# Side-chain preferences of a minibinder against an actinomycete alkylhydroperoxidase

The target is an alkylhydroperoxidase from Actinomycetes, and the sequence used here may represent a single domain of the protein.

Target sequence: MTTTSKTLRTNVGSKHPELYRALTAVAVQTDKTALAEGLSPLLIELVKIRASQINGCAFCLRLHTKDSLAKGESPERLSVLPAWRESMYFDEQERSALALAEYITTIQDSHINTGVYESAVAHLTPGQVSAVTWLTMAINTYNRIAISGAYTVAP

The binding site is mostly helical. It includes an early stretch of the target running from P17 to D31, a charged region around R62, K66, D67 and K71, and a hydrophobic patch formed by F59, Y142, I145, A146 and the loop residue Y151. The binder is a helical minibinder of 86 residues.

Starting binder sequence: GVTLGEAVENELERRGLMFSTFATALAFYAQMDDEEDIVDEDDEDVQEFLDEVLDKYEELMADPDVSAEEAMDALMEIVRDFRASR

Structure prediction before any mutation:
């Protein structure tokens, strides 16, 4: 009875729907901006999935995995995504976007390491750097809502 | 049974609708009630809800004059009304 997170936690989206609405408007714009900067739909989803893996957001992982597969993503690429550095499945732009997504997601650790940011952004234009940064911040916000609210993920 | 958010997700997929950021946010909102709610997708009231919310979704997405905020507002109201009716 007490083994799972329950509705005892405040649901911040339903409690303040006006904030949820504003967050969604920002998130929709982050997708549009990333596309306009030349980032592919698959790469946009890789960024969201990678951030969700790092944060451990099961709800967001399931949603974005379904979305990515519907857009034509390979299950094999998704399976190695947590270890993307050790594979040749991701090109230089994708690797830069993933590195930047990790940098932003673990900002409390990454910001103190000299040269990590510069290495991460090496194969992105300034517009793409900004777009990936915003995508990452948006998905991290949804991750935090789901995790702090103890959202149920049922089979 | 599934959560209400999963039911919305499944209906988006059944209709072949793109899992845009907006669509995933709608499914995410349906999950965000103060009380976990497992539904049977075959129940008549759940099917009526899914028809209402997804028909409205398609209507709003096809209208270029509706902002994302206006669309989400309308859809969130349908979700809240359904949860209040249970």
């Amino acid at each position: 009875m007490t083994t799972t997170s329950k509705t005892l936690r405040t649901n911040v989206g339903s409690k303040h729907p006006e904030l949820y609405r504003a967050l969604t408007a920002v998130a929709v714009q982050t997708d549009k901006t990333a596309l306009a900067e030349g980032l592919s739909p698959l790469l946009i989803e890789l960024v969201k999935i990678r951030a969700s893996q790092i944060n451990g957001c099961a709800f967001c992982l399931r949603l974005h995995t379904k979305d990515s597969l519907a857009k034509g993503e390979s299950p094999e690429r998704l399976s190695v995504l947590p270890a993307w550095r050790e594979s040749m499945y991701f090109d230089e732009q994708e690797r830069s976007a993933l590195a930047l997504a990790e940098y932003i997601t673990t900002i409390q650790d990454s910001h103190i390491n000299t040269g990590v940011y510069e290495s991460a952004v090496a194969h992105l234009t300034p517009g793409q750097v900004s777009a990936v940064t915003w995508l990452t911040m948006a998905i991290n916000t949804y991750n935090r809502i789901a995790i702090s609210g103890a959202y149920t993920v049922a089979p | 049974g599934v959560t209400l958010g999963e039911a919305v997700e499944n209906e988006l997929e059944r209709r072949g609708l793109m899992f845009s950021t907006f669509a995933t946010a709608l499914a995410f909102y349906a999950q965000m009630d103060d009380e976990e709610d497992i539904v049977d997708e075959d129940d008549e009231d759940v099917q009526e809800f899914l028809d209402e919310v997804l028909d409205k979704y398609e209507e709003l997405m096809a209208d270029p004059d509706v902002s994302a905020e206006e669309a989400m507002d309308a859809l969130m109201e349908i979700v809240r009304d359904f949860r209040a009716s249970r």

Every structure and binding outcome described here comes from prediction, and none has been measured. Each design is made from, and compared with, the best-ranked sequence up to that point, called the template.

## Helices 1, 2 and 4 at the target surface

The first design combines E to W at position 13 with M to D at position 76. Set against the template, it is predicted to be a far weaker binder. In the template, E13 on binder helix 1 only grazes target K66, while M76 on helix 4 rests against target P17 and R21. The variant cannot be placed reliably on the target, so its contacts are unknown. Replacing a nonpolar packing residue with a short, charged one is a plausible cause, but the bulky tryptophan may also contribute. Neither change is kept.

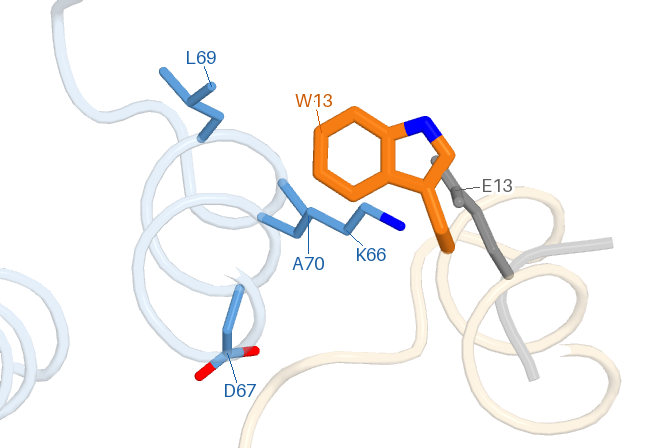
E to W at binder position 13, with the old side chain in gray, the new one in orange, and target K66, D67, L69 and A70 in blue. Each close-up shows one of several predicted models, with close polar atoms joined by dashes; only those that persist from model to model count as bonds in the text.

As far as predicted binding goes, A to H at position 25 is detrimental. The alanine, on binder helix 2, lies against target T24 and has a backbone hydrogen bond with target Y20. With histidine, no dependable bound arrangement emerges. The two helices probably approach too closely here to admit an imidazole ring, and the template retains alanine.

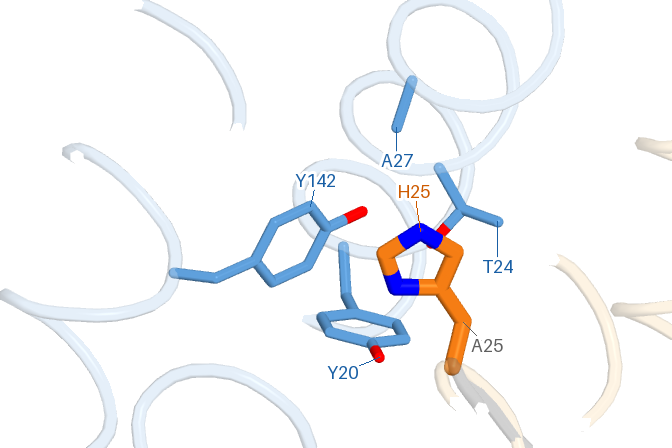
A to H at binder position 25, with target Y20, T24, A27 and Y142.

Taken alone, E to D at position 69 gives a design expected to bind about as tightly as the template. The glutamate on binder helix 4 touches target R21 and A25, whereas the shorter aspartate reaches only R21. Binder M32 also loses its contact with target I145. Neither loss appears costly, and the template is unchanged.

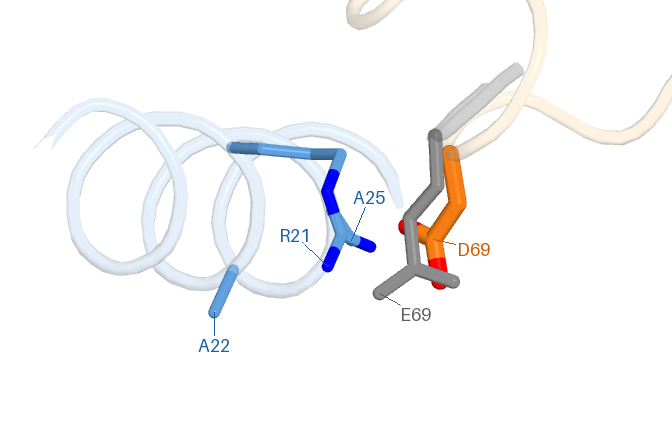
E to D at binder position 69, with target R21, A22 and A25.

The design with F to S at position 22 is modelled as equivalent to the template in binding. The phenylalanine on helix 2 leans on target V28, which serine scarcely reaches. Elsewhere, binder M32 gives up its backbone hydrogen bond to target N11 and its contact with I145. That so small a residue can stand in suggests the ring contributes little, but the change brings no gain and is not adopted.

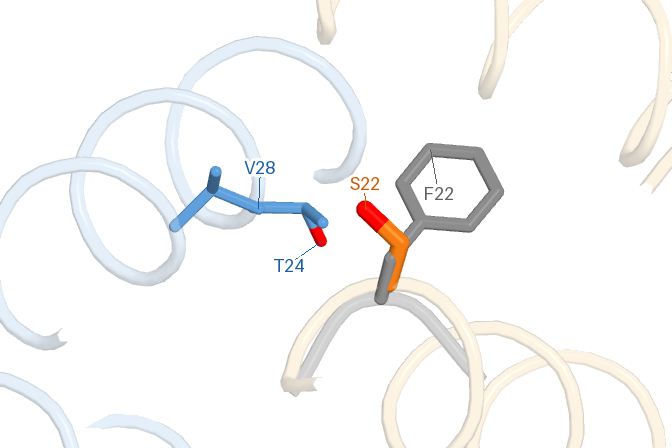
F to S at binder position 22, beside target T24 and V28.

For computed binding, the pairing of A to I at position 25 with R to W at position 80 is detrimental. Binder A25 sits against target T24 and bonds through the backbone to Y20, while R80 on helix 4 only brushes target P17. The variant yields no trustworthy complex. Crowding at position 25 would agree with the histidine result, although the effect of the tryptophan cannot be separated out. Both changes are discarded.

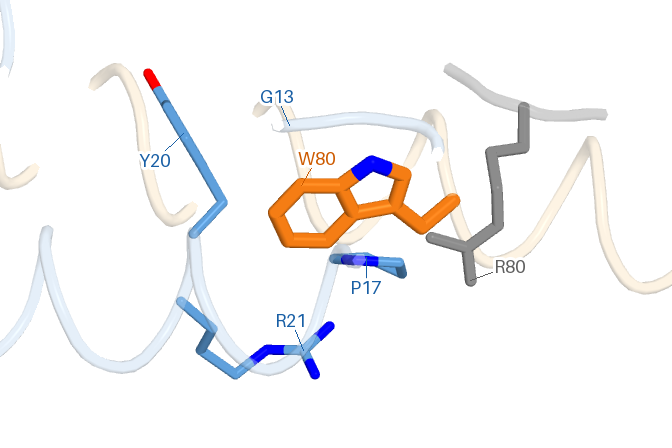
R to W at binder position 80, with target G13, P17, Y20 and R21.

On its own, D to T at position 73 is predicted to leave binding about as tight as in the template. The aspartate on helix 4 lies against target R21 and forms a salt bridge with it. Threonine offers that arginine a hydrogen bond instead, and binder M32 again loses target I145. A neutral polar partner seems sufficient for R21, though the template keeps its aspartate.

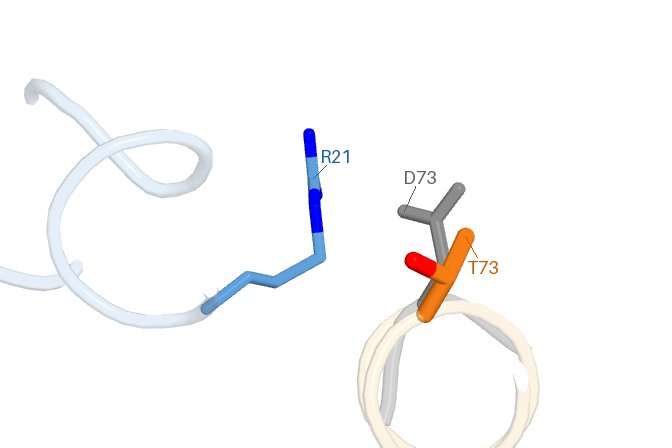
D to T at binder position 73, facing target R21.

## Helix 2 and its flanking loops

Compared with the template, the design with E to N at position 36 is predicted to be an equivalent binder. This position lies in the loop after helix 2, and neither side chain makes a lasting contact with the target, which probably explains why removing the charge matters little. The contact between binder M32 and target I145 lapses here too. The change is not carried forward.

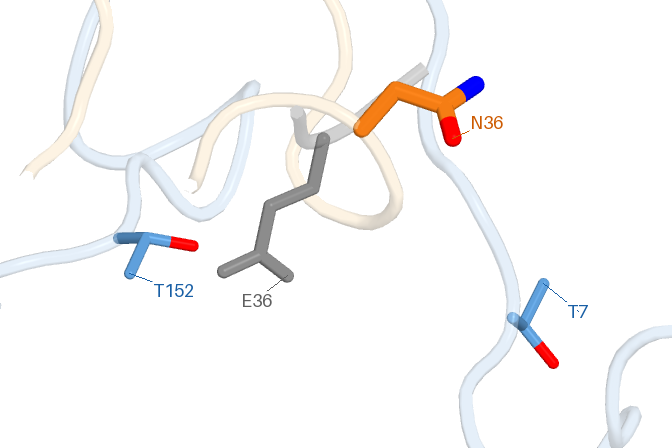
E to N at binder position 36, with target T7 and T152.

In terms of modelled binding, F to M at position 28 is beneficial. The phenylalanine projects from helix 2 into the hydrophobic patch, meeting target F59, Y142, I145, A146 and Y151, as well as Y20. Methionine keeps all of these except Y20. New contacts appear between binder M18 and target K71, binder F19 and target L63, and binder F22 and target T24. Meanwhile, binder E6 draws back from target A154, and binder M32 from target G13 and Y20.

A flexible, unbranched side chain may fit the patch more easily than a rigid ring, allowing nearby parts of the binder to settle against the target. This design becomes the template.

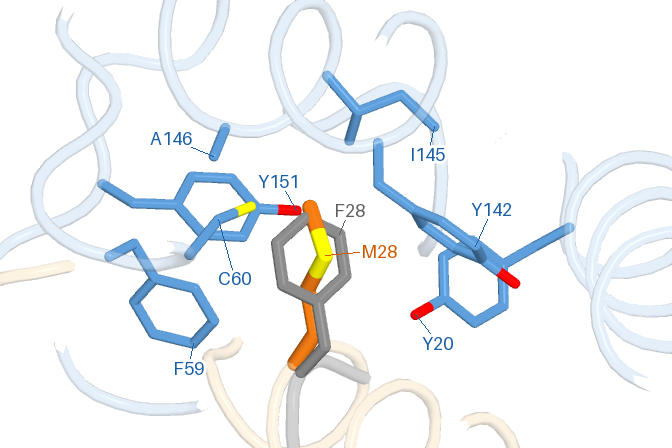
F to M at binder position 28, among target Y20, F59, Y142, I145, A146 and Y151.

By itself, F to Y at position 22 gives a design expected to bind as tightly as the new template. Phenylalanine now touches both target T24 and V28, while tyrosine retains only V28. Contacts of binder F19 with target L63 and of binder A25 with target Y142 also disappear. Together with the serine result, this points to a tolerant position, and phenylalanine stays.

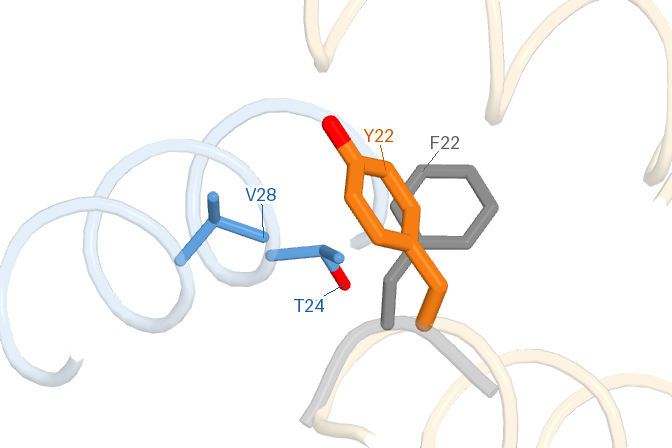
F to Y at binder position 22, beside target T24 and V28.

The design with E to M at position 36, set against the template, is an equivalent binder in the prediction. Unlike the glutamate, methionine finds a partner in target K6, and binder M32 gains packing against target N11, G13 and Y20. However, binder F19 loses target L63, and binder Q31 loses a backbone hydrogen bond to target N11. These shifts may cancel, or may each be minor, and the change is set aside.

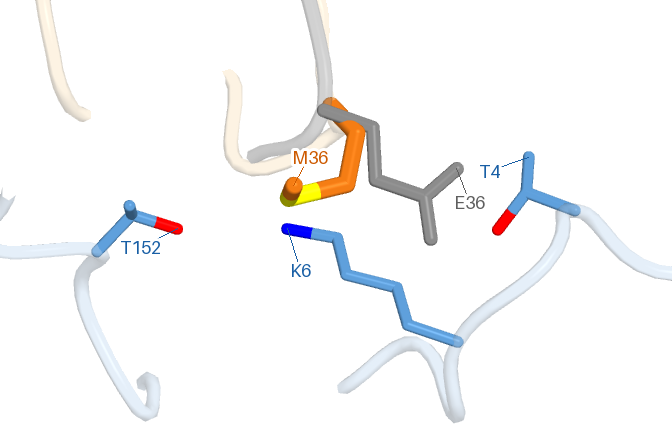
E to M at binder position 36, with target T4, K6 and T152.

Where predicted binding is concerned, F to G at position 19 together with D to G at position 33 is beneficial. Binder F19, in the loop before helix 2, lies across target L63, K66 and D67 and has a backbone hydrogen bond to D67. Glycine gives up that packing but has backbone hydrogen bonds to both D67 and K71. At binder position 33, in the loop after the helix, aspartate and glycine alike only skim target N11. Binder M18 loses target K71, and binder A25 loses its packing against target Y20 and Y142.

Glycine permits backbone conformations that other residues disfavor, which may help the first loop approach target K71. Because the changes arrive together, neither can be given the credit, and both enter the template.

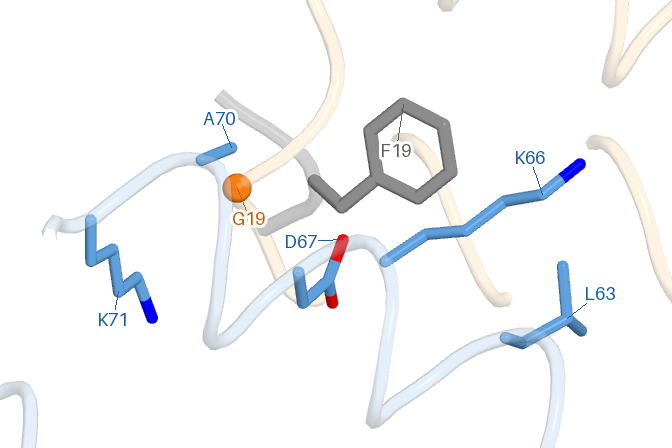
F to G at binder position 19, with target L63, K66, D67, A70 and K71.

Considered alone, M to L at position 28 yields a design computed to bind about as tightly as this template. Leucine holds target F59 and Y142 but lacks the methionine's contacts with I145, A146 and Y151. In possible compensation, binder A25 meets target Y142, binder A27 meets target L63, and binder M72 meets target R21. The patch appears to accept either of these nonaromatic, hydrophobic side chains, and methionine remains.

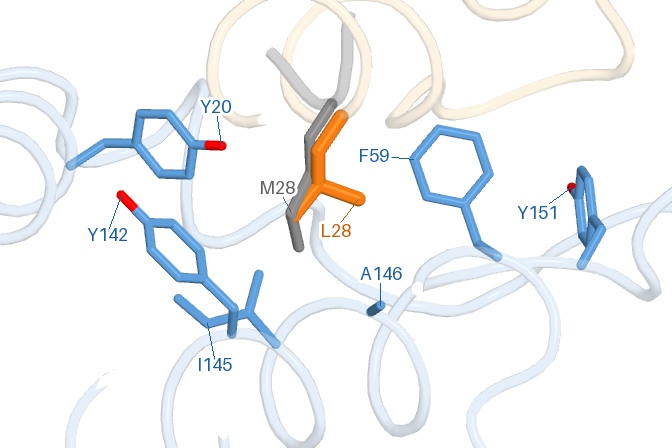
M to L at binder position 28, among target Y20, F59, Y142, I145, A146 and Y151.

## Helix 1 and the target's charged region

Relative to the template, the design with E to Q at position 13 is predicted to bind equally well. In this template the glutamate forms a salt bridge with target K66, whereas glutamine makes only glancing contact with it. Surface salt bridges often contribute little because water solvates the separate charges well, which may be the case here. The glutamate is retained.

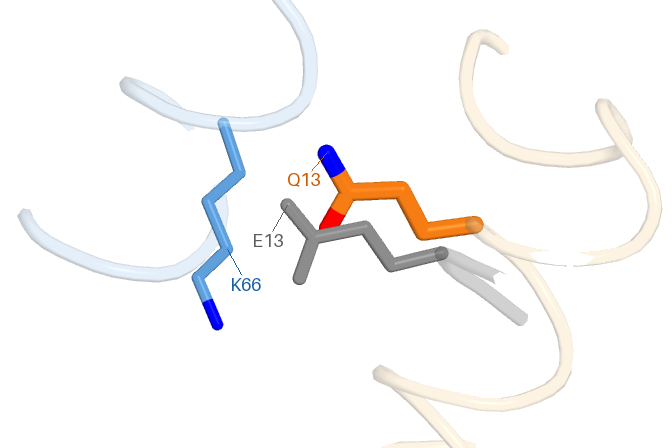
E to Q at binder position 13, facing target K66.

As far as computed binding goes, E to R at position 6 is beneficial. Although this helix 1 glutamate pairs with target R62 in the starting design, in the current template it merely grazes target A154. Arginine hydrogen bonds to the backbone of A154 and lies against R62, and binder M72 gains contact with target R21.

The new positive charge sits close to target R62 and K66, which would ordinarily be unfavorable. The hydrogen bond and packing afforded by the long side chain plausibly outweigh that repulsion. The arginine joins the template.

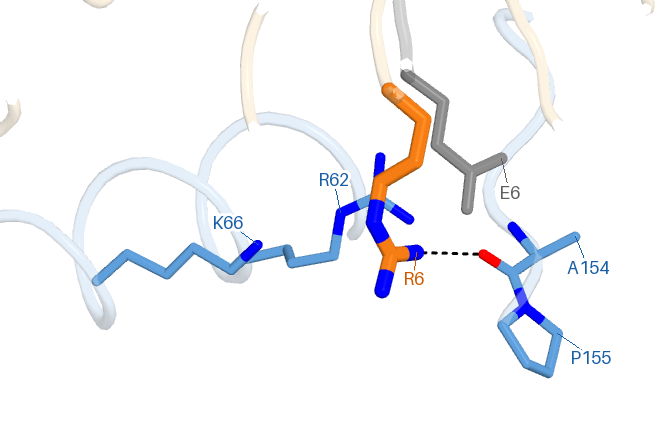
E to R at binder position 6, with target R62, K66, A154 and P155.

## The middle of helix 2

Taken alone, A to I at position 27 gives a design predicted to bind more tightly than the template. The binder's alanine hardly reaches target F59 and L63, while isoleucine rests against L63. Binder M76 also gains target Y20, and binder R6 no longer sits near the like charge of target K66. In exchange, binder E9 loses its packing against K66, and binder G19 its backbone hydrogen bond to target D67. The larger hydrophobic side chain probably fills space that alanine leaves empty, and it is carried forward.

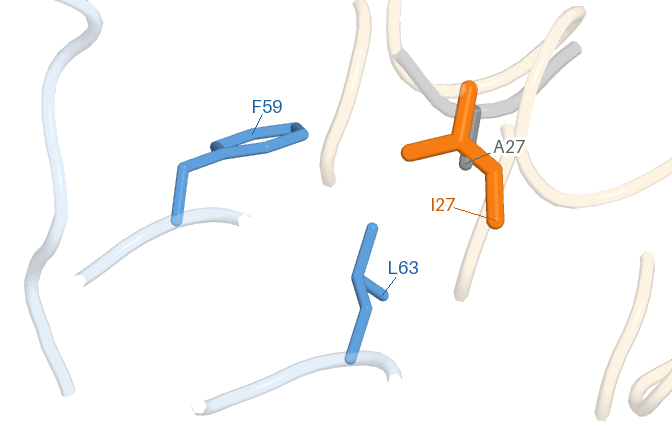
A to I at binder position 27, beside target F59 and L63.

The design with A to V at position 25, set against that template, is modelled as an equivalent binder. Valine preserves the alanine's contacts with target Y20 and T24, including the backbone hydrogen bond, and also reaches target Y142. Binder Y29 gains a backbone hydrogen bond to target Y20. The contacts do not explain why these additions bring no benefit. The position evidently has room for valine in this template, but alanine is kept.

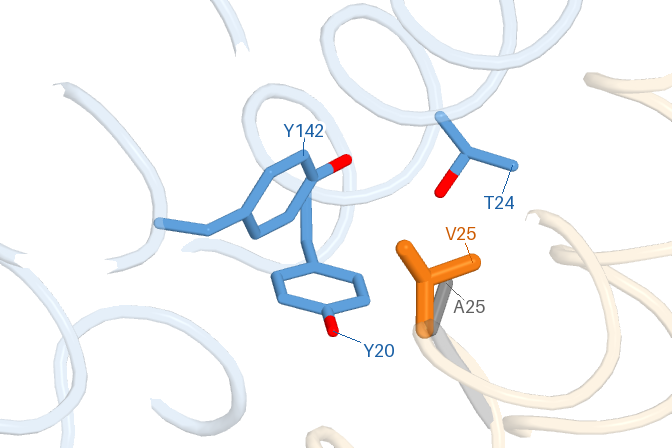
A to V at binder position 25, with target Y20, T24 and Y142.

## The interface as a whole

The best design overall carries E to R at position 6, F to G at position 19, A to I at position 27, F to M at position 28 and D to G at position 33. It is predicted to bind far better than the starting design, and its interface is modelled with confidence.

Final binder sequence: GVTLGRAVENELERRGLMGSTFATALIMYAQMGDEEDIVDEDDEDVQEFLDEVLDKYEELMADPDVSAEEAMDALMEIVRDFRASR

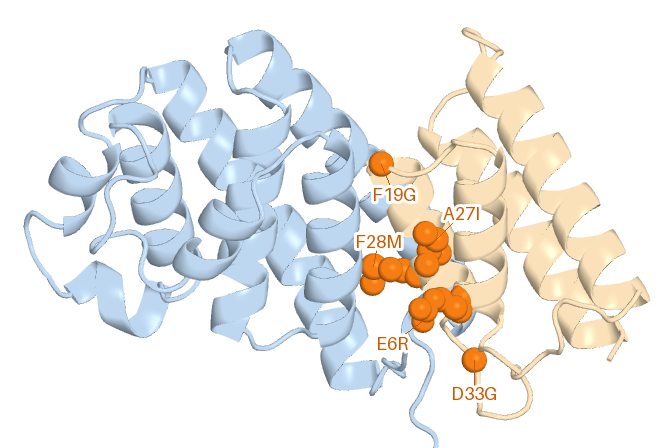
The final complex, with the target in pale blue, the binder in pale orange, and the side chains that differ from the start as orange spheres.

The predictions favor an interface centered on binder helix 2, with methionine or leucine at position 28 facing the patch around target F59 and Y142, isoleucine at position 27 against target L63, and a small residue, alanine or valine, at position 25. Around this core, binder T21 hydrogen bonds to target D31 and K48, binder Y29 meets target Y20, and binder Q31 and M32 reach target Y151, although no design varies these positions.

Farther out, the predictions favor arginine at binder position 6, within reach of the backbone of target A154, and glycines at positions 19 and 33, which are assessed only as a pair. Binder helix 4 covers target R21 with E69, M72, D73 and M76. Binder positions 22, 36, 69 and 73 tolerate the alternatives tried, and position 13 accepts glutamine. The changes to avoid, on predicted binding, are histidine at position 25, isoleucine there combined with tryptophan at position 80, and above all tryptophan at position 13 combined with aspartate at position 76.